Student: The target is a DUF4164 family protein from Gammaproteobacteria.

Target sequence: MSNDTLDKLREELDDLGERLKRERDELQVKLNLAKLEAREEWDEAEHKWEHFRAKAARVGREAGEASKEVGAAARLLAEEVKEAYRRIRRLL

Starting antibody Fv: VH: EVQLVESGGGLVQPGGSLRLSCATSGYTFLHSDFHWMRQAPGKGLEWVAGIKSILEYPSHNQRFMDRFTISVDKSTSTAYMQMNSLRAEDTAVYYCARQLDGDPPYNAGELYVWGQGTLVTVSS VL: DIQMTQSPSSLSASVGDRVTITCRASQDIDVFVNWYQQKPGKAPKLLIYYDDLLASGVPSRFSGSGSGTDYTLTISSLQPEDFATYYCQQSYRKPQTFGQGTKVEIK

The predicted pose of the binder on its target:
């Protein structure tokens, strides 16, 4: 993977991370964890969010094709986080 | 450098209660998750409880069967742990630790800052 | 609960030696492993998080590696200030759990 391609991947993941964090912050303000269902959904979402952060942090620490694979995993995790937040919004 | 200050430890008889405190700055308090760990003399580390400050959402190690309850007070920027029905086996140094809430992935590395601990001694 | 089995329980080594400490989880913990250093009378200090990321201010002679259930802390060239007890910790599932510790003694 070229340095230019790696830099673009980092920018993409930083962008995804910032958008997800804004949504997370909004949900935290609105969420009522008195309901067991809301607690379960939030705990699952937090686990996926932390997993996304862990994968995104490794991009650029791996050689070439390994960074591409880690980046792809991070994108998939970002979609899982988005879906989890959508489920949480339905509980608001 | 941010520091955590624990207090509330001391000598107590079996069956007694103590409340531990962990104080920090208000800004970092709202952006932090707090944890209590303990370490018995000469022994390893054990996680007791954690709480997400902004949500006031606690989690407790069920090994302690609800004897220990973590909480936060946003108005005083303080995390607490109420310890009830204390036993000799609860004698330990209790540490408060902080995990910063998430920043961009490459800044996620400062997960814990630990206080210096407060000693709880449970003795007849 | 996830058990963390750490080995060895203690070791004695000379300045400049390479030291390896291992930690095995009772189930897959997908790189959610932290490593701590604790000196006598002091609070633990974070060295490594997410398996292999070096915490701020930690010397580069410390490194982490592993996957699945098996994780390793390595000190590439032991220094006198590395006399301490080392703990692994999983943060994959609650309750978070620690290994039993490895005491590193300098000859």
């Amino acid at each position: 993977m070229s340095n230019d391609t790696l830099d673009k991947l980092r920018e993409e993941l930083d962008d995804l991370g910032e958008r997800l964090k804004r949504e997370r912050d909004e949900l935290q303000v609105k969420l009522n964890l008195a309901k067991l269902e809301a607690r379960e959904e939030w705990d699952e979402a937090e686990h996926k969010w932390e997993h996304f952060r862990a994968k995104a942090a490794r991009v650029g620490r791996e050689a070439g094709e390994a960074s591409k694979e880690v980046g792809a995993a991070a994108r998939l995790l970002a979609e899982e986080v988005k879906e989890a937040y959508r489920r949480i919004r339905r509980l608001l | 450098e941010v520091q955590l200050v624990e207090s509330g430890g001391g000598l107590v008889q079996p069956g007694g209660s103590l409340r531990l405190s962990c104080a920090t700055s208000g800004y970092t308090f709202l952006h932090s998750d707090f944890h209590w760990m303990r370490q018995a003399p000469g022994k390893g580390l054990e996680w007791v409880a954690g709480i997400k400050s902004i949500l006031e959402y606690p989690s407790h190690n069920q090994r302690f069967m609800d004897r220990f309850t973590i909480s936060v007070d946003k108005s005083t920027s303080t995390a607490y742990m109420q310890m009830n029905s204390l036993r000799a086996e609860d004698t330990a140094v209790y540490y408060c630790a902080r995990q910063l809430d998430g920043d961009p992935p490459y800044n996620a590395g400062e997960l814990y800052v630990w206080g210096q601990g407060t000693l709880v001694t449970v003795s007849s | 609960d996830i058990q963390m089995t750490q080995s060895p329980s203690s070791l004695s080594a000379s300045v400049g030696d390479r030291v390896t400490i291992t930690c095995r989880a009772s189930q897959d913990i997908d790189v959610f492993v932290n490593w701590y250093q604790q000196k006598p009378g002091k609070a633990p200090k974070l060295l490594i998080y997410y398996d292999d990321l070096l915490a701020s201010g930690v010397p580069s002679r410390f490194s982490g590696s592993g996957s699945g259930t098996d994780y390793t802390l390595t000190i590439s060239s032991l220094q006198p200030e590395d006399f301490a007890t080392y703990y692994c910790q999983q943060s994959y599932r609650k309750p978070q759990t620690f290994g039993q510790g490895t005491k590193v003694e300098i000859k």

All structures and effects here come from computation, not from experiment.

What does HC p.Tyr57Thr/HC p.Pro105Phe/LC p.Asp30Gly do, numbering each chain sequentially?

Tutor: HC Tyr57 packs against the target's Leu33, Arg39, Trp42 and Asp43, hydrogen-bonding to the last. LC Asp30 hydrogen-bonds to target His51, while HC Pro105 has no stable partner. The candidate ranks far lower and yields no reliable pose. Losing the ring and both hydrogen bonds may be responsible.

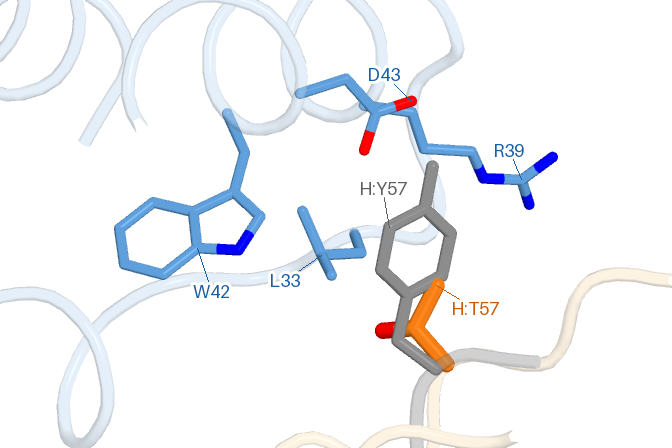
HC p.Tyr57Thr on the earlier pose near Leu33, Arg39, Trp42 and Asp43, with the old side chain gray, the new one orange and target residues blue. Dashes in these pictures mark polar contacts in a single prediction; the text goes by what most predictions agree on, which may be fewer bonds.

Student: What about HC p.Gly102Pro/p.Pro105Met/p.Tyr106Phe, in CDR-H3?

Tutor: Of these, only Gly102 reaches the target, grazing its Lys21. The combination is predicted to be neutral, so we keep the starting design. HC Pro102 meets target Arg53 and HC Met105 meets Ala56 and Ala57, but added contact brings no net gain.

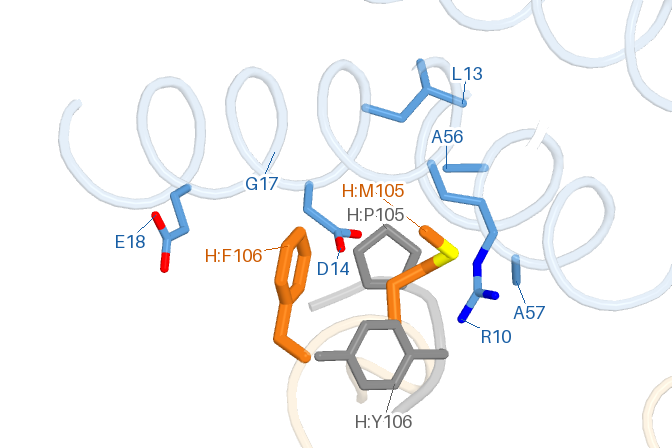
HC p.Pro105Met/p.Tyr106Phe near target Asp14, Ala56 and Ala57.

Student: And HC p.Tyr57Trp/p.Gly102Ser?

Tutor: This alters the tyrosine beside target Leu33 and Asp43, and the glycine near Lys21. It is predicted to diminish binding. No trustworthy pose emerges; tryptophan may fit the tyrosine's site poorly, though the serine could also matter.

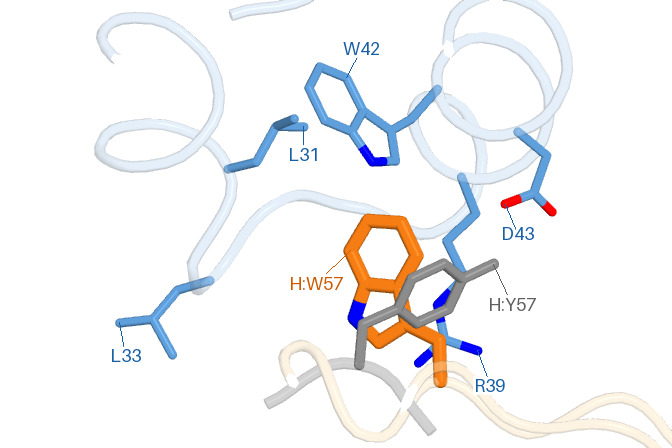
HC p.Tyr57Trp near target Leu33, Arg39, Trp42 and Asp43.

Student: How does HC p.Tyr57Asp/HC p.Gly102Asn/LC p.Leu53Phe fare?

Tutor: Besides those two HC positions, it changes a leucine resting on target Arg61. It is predicted to be strongly deleterious, again without a dependable pose. Aspartate might repel target Asp43, but the mutations cannot be separated.

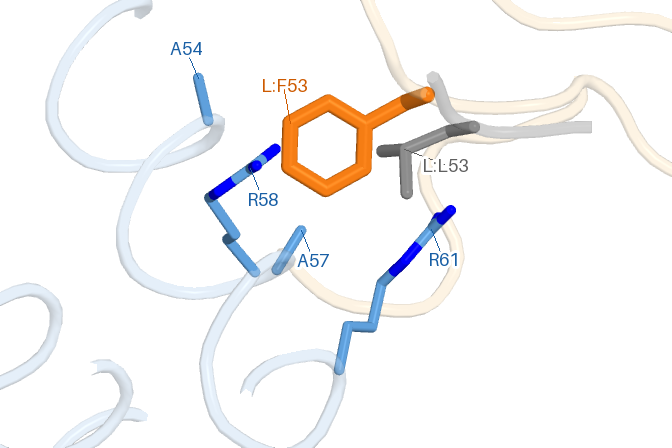
LC p.Leu53Phe near target Ala57, Arg58 and Arg61.

Student: What happens with HC p.Gly102Tyr alone?

Tutor: The glycine only brushes target Lys21. Tyrosine is predicted to boost binding, and this becomes the working design. Its ring lies against target Gly17, Lys21, Trp49 and Arg53, probably filling the space that Gly17's lack of a side chain leaves open. HC Asp101 also switches its salt bridge from target Arg24 to Lys21, and HC Pro104 reaches Asp14.

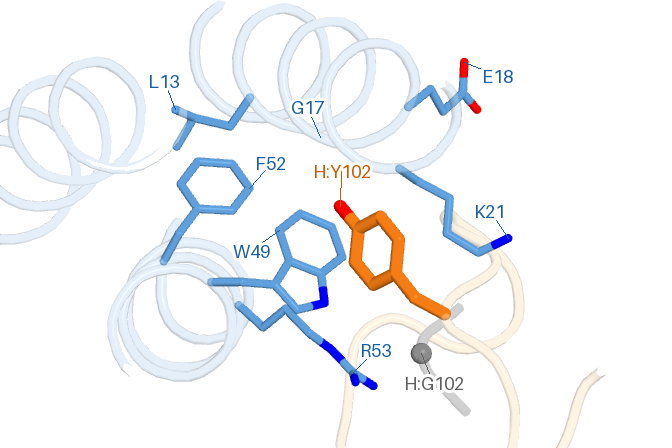
HC p.Gly102Tyr among target Gly17, Lys21, Trp49 and Arg53.

Student: What comes of HC p.Leu55Ser/LC p.Tyr50His/LC p.Leu53Val?

Tutor: HC Leu55 contacts target Gln28, Leu33 and Trp42; LC Tyr50 covers Ala54 and Ala57; LC Leu53 touches Ala57 and Arg61. The candidate ranks lower. The pose moves, and all three smaller side chains only skim the target, which suggests too much packing is lost at once.

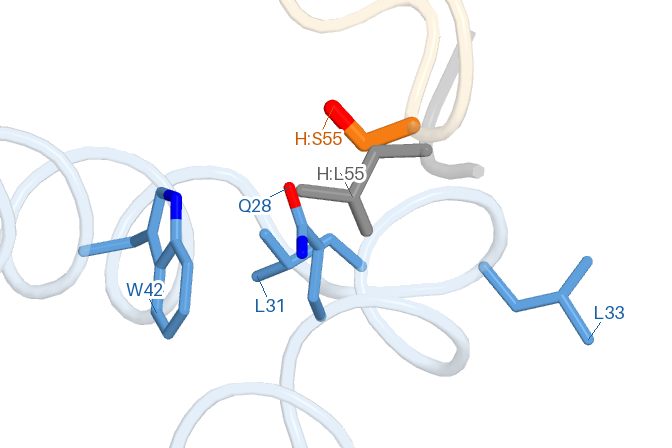
HC p.Leu55Ser near target Gln28, Leu33 and Trp42.

Student: And LC p.Val31Arg?

Tutor: The valine sits at the edge of target Ala54 and Arg58. Arginine is predicted to be deleterious. It puts a positive charge near target Lys55 and Arg58, so repulsion is the likely cause.

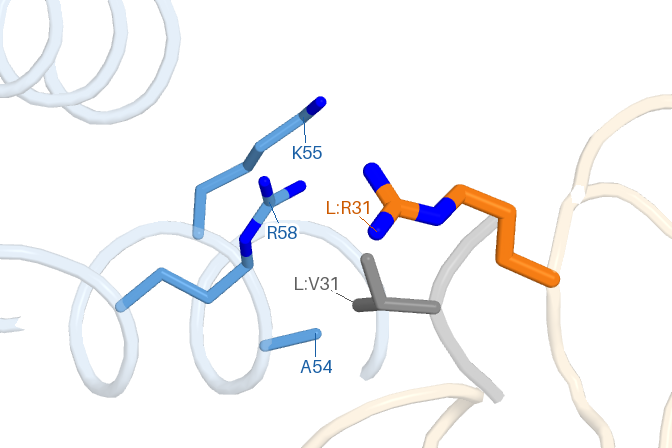
LC p.Val31Arg near target Ala54, Lys55 and Arg58.

Student: What does HC p.Tyr102Thr do?

Tutor: It replaces the ring lying on target Gly17, Lys21, Trp49 and Arg53, and is predicted to diminish binding. Threonine hardly reaches Lys21, and HC Pro104 leaves target Asp14 and Glu18. The large ring apparently both fills the site and positions the loop.

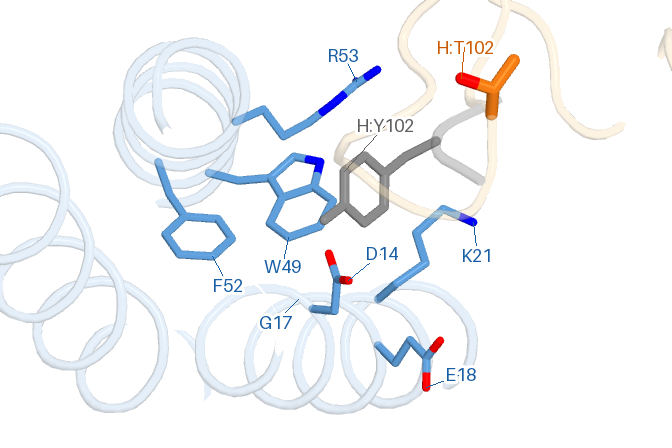
HC p.Tyr102Thr among target Gly17, Lys21, Trp49 and Arg53.

Student: How about HC p.Pro104Thr/LC p.Phe32Leu?

Tutor: The proline rests on target Asp14 and Glu18, the phenylalanine on Glu50, His51 and Ala54. This pair ranks lower. The pose shifts, with threonine making no lasting contact and leucine just grazing Glu50. Either the proline's rigidity or the flat aromatic face could be what is missed.

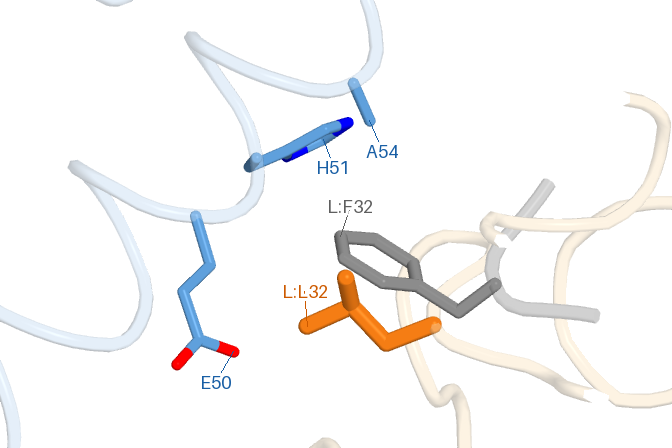
LC p.Phe32Leu near target Glu50, His51 and Ala54.

Student: What about HC p.Ile54Phe?

Tutor: This CDR-H2 isoleucine leans on target Gln28. The mutation is predicted to be beneficial and joins the working design. Phenylalanine spans both Gln28 and Val29, plausibly burying more nonpolar surface. LC Tyr50 and LC Tyr92 also gain backbone hydrogen bonds with target Arg58 and His47, respectively.

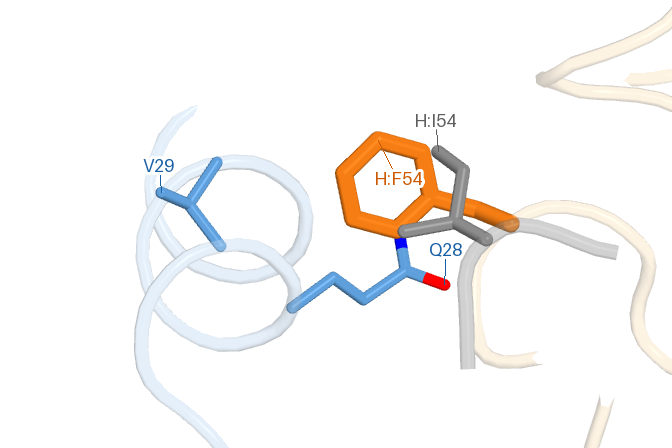
HC p.Ile54Phe beside target Gln28 and Val29.

Student: And LC p.Tyr92Arg?

Tutor: The tyrosine packs against target His47 and shares a backbone hydrogen bond with it. Arginine ranks far lower. It forms a salt bridge with target Glu44, but the pose shifts and HC Asp101 loses its bridge to Lys21. The new charge pair seems a poor trade for the ring on His47.

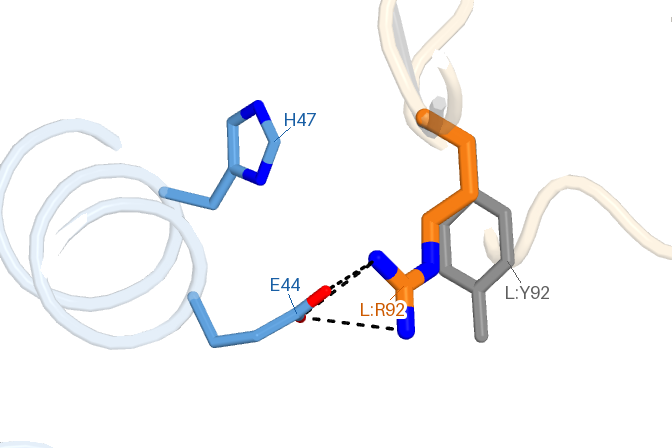
LC p.Tyr92Arg near target Glu44 and His47, with the old binder laid onto the new pose.

Student: What is the effect of HC p.Tyr106Thr?

Tutor: Tyr106 has no consistent contact with the target. The mutation is predicted to diminish binding sharply. Threonine has none either, yet HC Asp101 loses target Lys21 and HC Pro104 loses Asp14. The ring may brace CDR-H3, which would fit phenylalanine being tolerated here in the earlier combination.

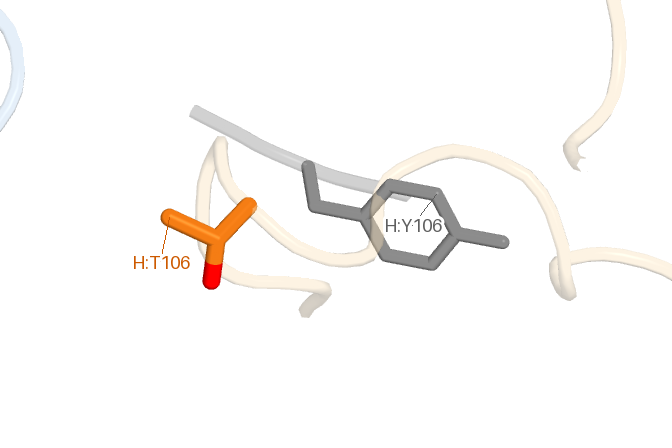
HC p.Tyr106Thr, with the old binder laid onto the new pose and no target residue close enough to draw.

Student: And HC p.Ala108Pro?

Tutor: The alanine lightly touches target Arg53. Proline is predicted to be strongly deleterious. Its own contacts remain faint, but HC Leu100 loses a backbone hydrogen bond with Arg53. Proline's constrained backbone may distort the loop.

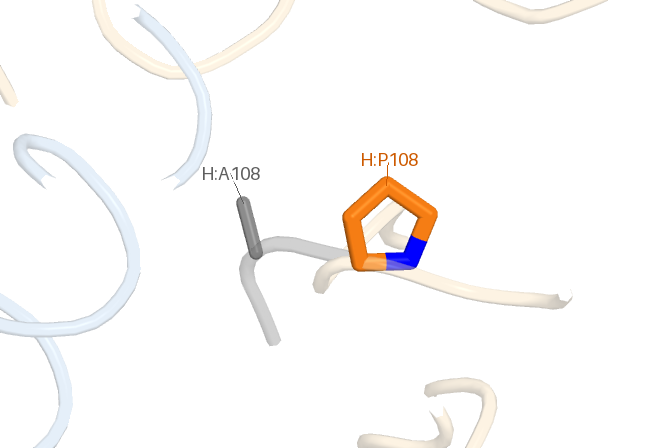
HC p.Ala108Pro, with the old binder laid onto the new pose and no target residue near enough to show.

Student: What does HC p.His31Asn/p.Lys52Asn/p.Gln99Lys do?

Tutor: His31 grazes target Asp25, and Gln99 grazes Glu50. Lys52 forms a salt bridge with target Glu46 but sits near the positive Arg24. Together the mutations are predicted to boost binding, so all three carry forward. HC Asn31 hydrogen-bonds to target Asp25 and Gln28, HC Asn52 to Gln28, and HC Lys99 pairs with Glu50. Better polar matching probably outweighs the lost Glu46 bridge and HC Tyr57's lost contacts with Trp42 and Asp43, though no single mutation can be credited.

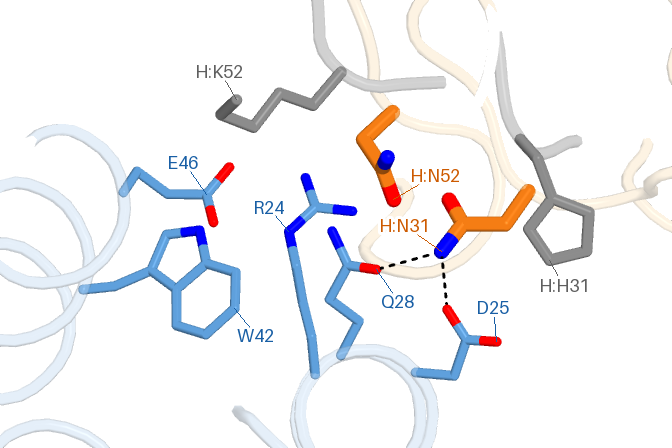
HC p.Lys52Asn/p.His31Asn near target Arg24, Asp25, Gln28 and Glu46.

Student: How does HC p.Leu55Thr/LC p.Asp30Glu compare?

Tutor: The leucine contacts target Gln28, Leu33 and Trp42, and the aspartate now packs against His51. The candidate ranks higher and becomes the working design. Threonine keeps only Gln28, and HC Asn52 loses its hydrogen bond there. Glutamate hydrogen-bonds to His51, perhaps through its longer reach, and HC Asp101 gains a backbone hydrogen bond with Arg53. Which mutation helps is unresolved.

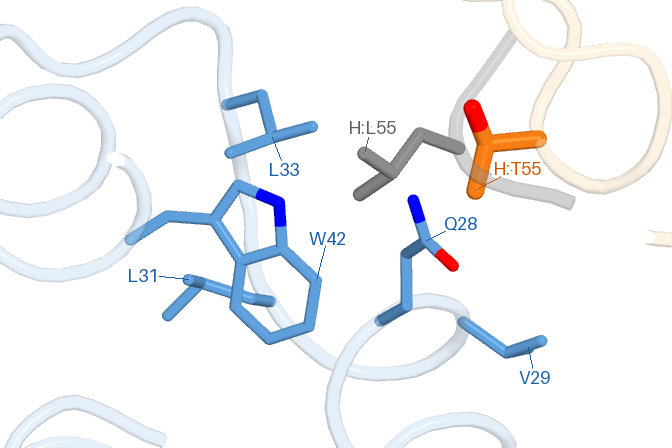
HC p.Leu55Thr near target Gln28, Leu33 and Trp42.

Student: And LC p.Tyr49Asn/p.Leu53Asn?

Tutor: Tyr49, in the framework, hydrogen-bonds to target Arg61, while Leu53 packs along Arg58 and Arg61. The pair is predicted to be deleterious. LC Asn53 hydrogen-bonds to Arg58, but neither asparagine holds Arg61, probably because they offer less reach and nonpolar surface.

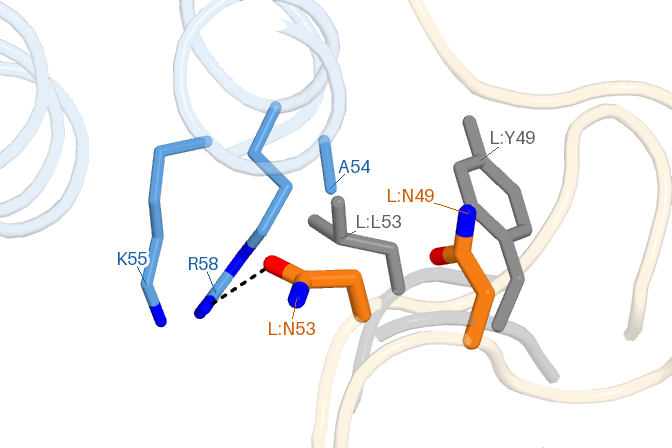
LC p.Leu53Asn/p.Tyr49Asn near target Ala54, Lys55 and Arg58, with the old binder laid onto the new pose.

Student: Which design comes out best overall?

Tutor: The one carrying HC p.His31Asn/p.Lys52Asn/p.Ile54Phe/p.Leu55Thr/p.Gln99Lys/p.Gly102Tyr and LC p.Asp30Glu. It ranks far higher than the start, with a confidently predicted interface.

Its sequence: VH: EVQLVESGGGLVQPGGSLRLSCATSGYTFLNSDFHWMRQAPGKGLEWVAGINSFTEYPSHNQRFMDRFTISVDKSTSTAYMQMNSLRAEDTAVYYCARKLDYDPPYNAGELYVWGQGTLVTVSS VL: DIQMTQSPSSLSASVGDRVTITCRASQDIEVFVNWYQQKPGKAPKLLIYYDDLLASGVPSRFSGSGSGTDYTLTISSLQPEDFATYYCQQSYRKPQTFGQGTKVEIK

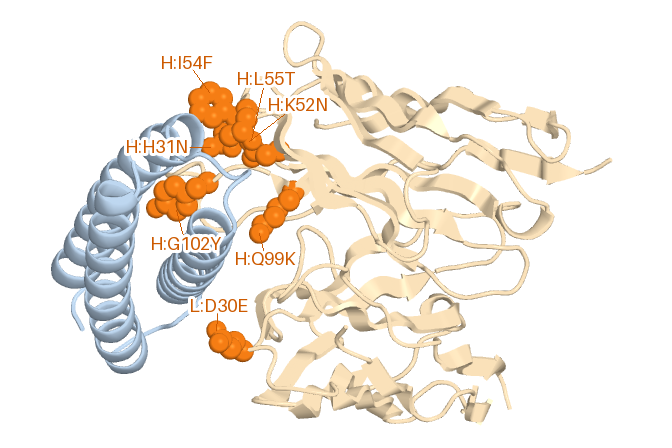
The whole final complex, with the target pale blue, the binder pale orange and the side chains that differ from the start as orange spheres.

Student: So what does this target want from a binder?

Tutor: The predictions favor aromatic rings against its helices. The clearest cases, each supported by a single mutation, are HC Tyr102 between target Gly17, Lys21, Trp49 and Arg53, HC Phe54 on Val29, and LC Tyr92 on His47. With less direct evidence, they favor keeping HC Tyr57 on Leu33 and Arg39, LC Phe32 on Glu50 and His51, and LC Tyr49, Tyr50 and Leu53 along the stretch from Ala54 to Arg61.

Around these, the favored design matches polar partners: HC Asn31 with target Asp25 and Gln28, HC Lys99 with Glu50, HC Asp101 with Lys21, LC Glu30 with His51, and LC Asp52 with Arg58.

The predictions argue against positive charge near target Lys55 and Arg58, and against trading a well-packed ring for a small side chain or a salt bridge. They also disfavor threonine at HC 106 and proline at HC 108, positions that scarcely meet the target but seem to hold CDR-H3 in shape.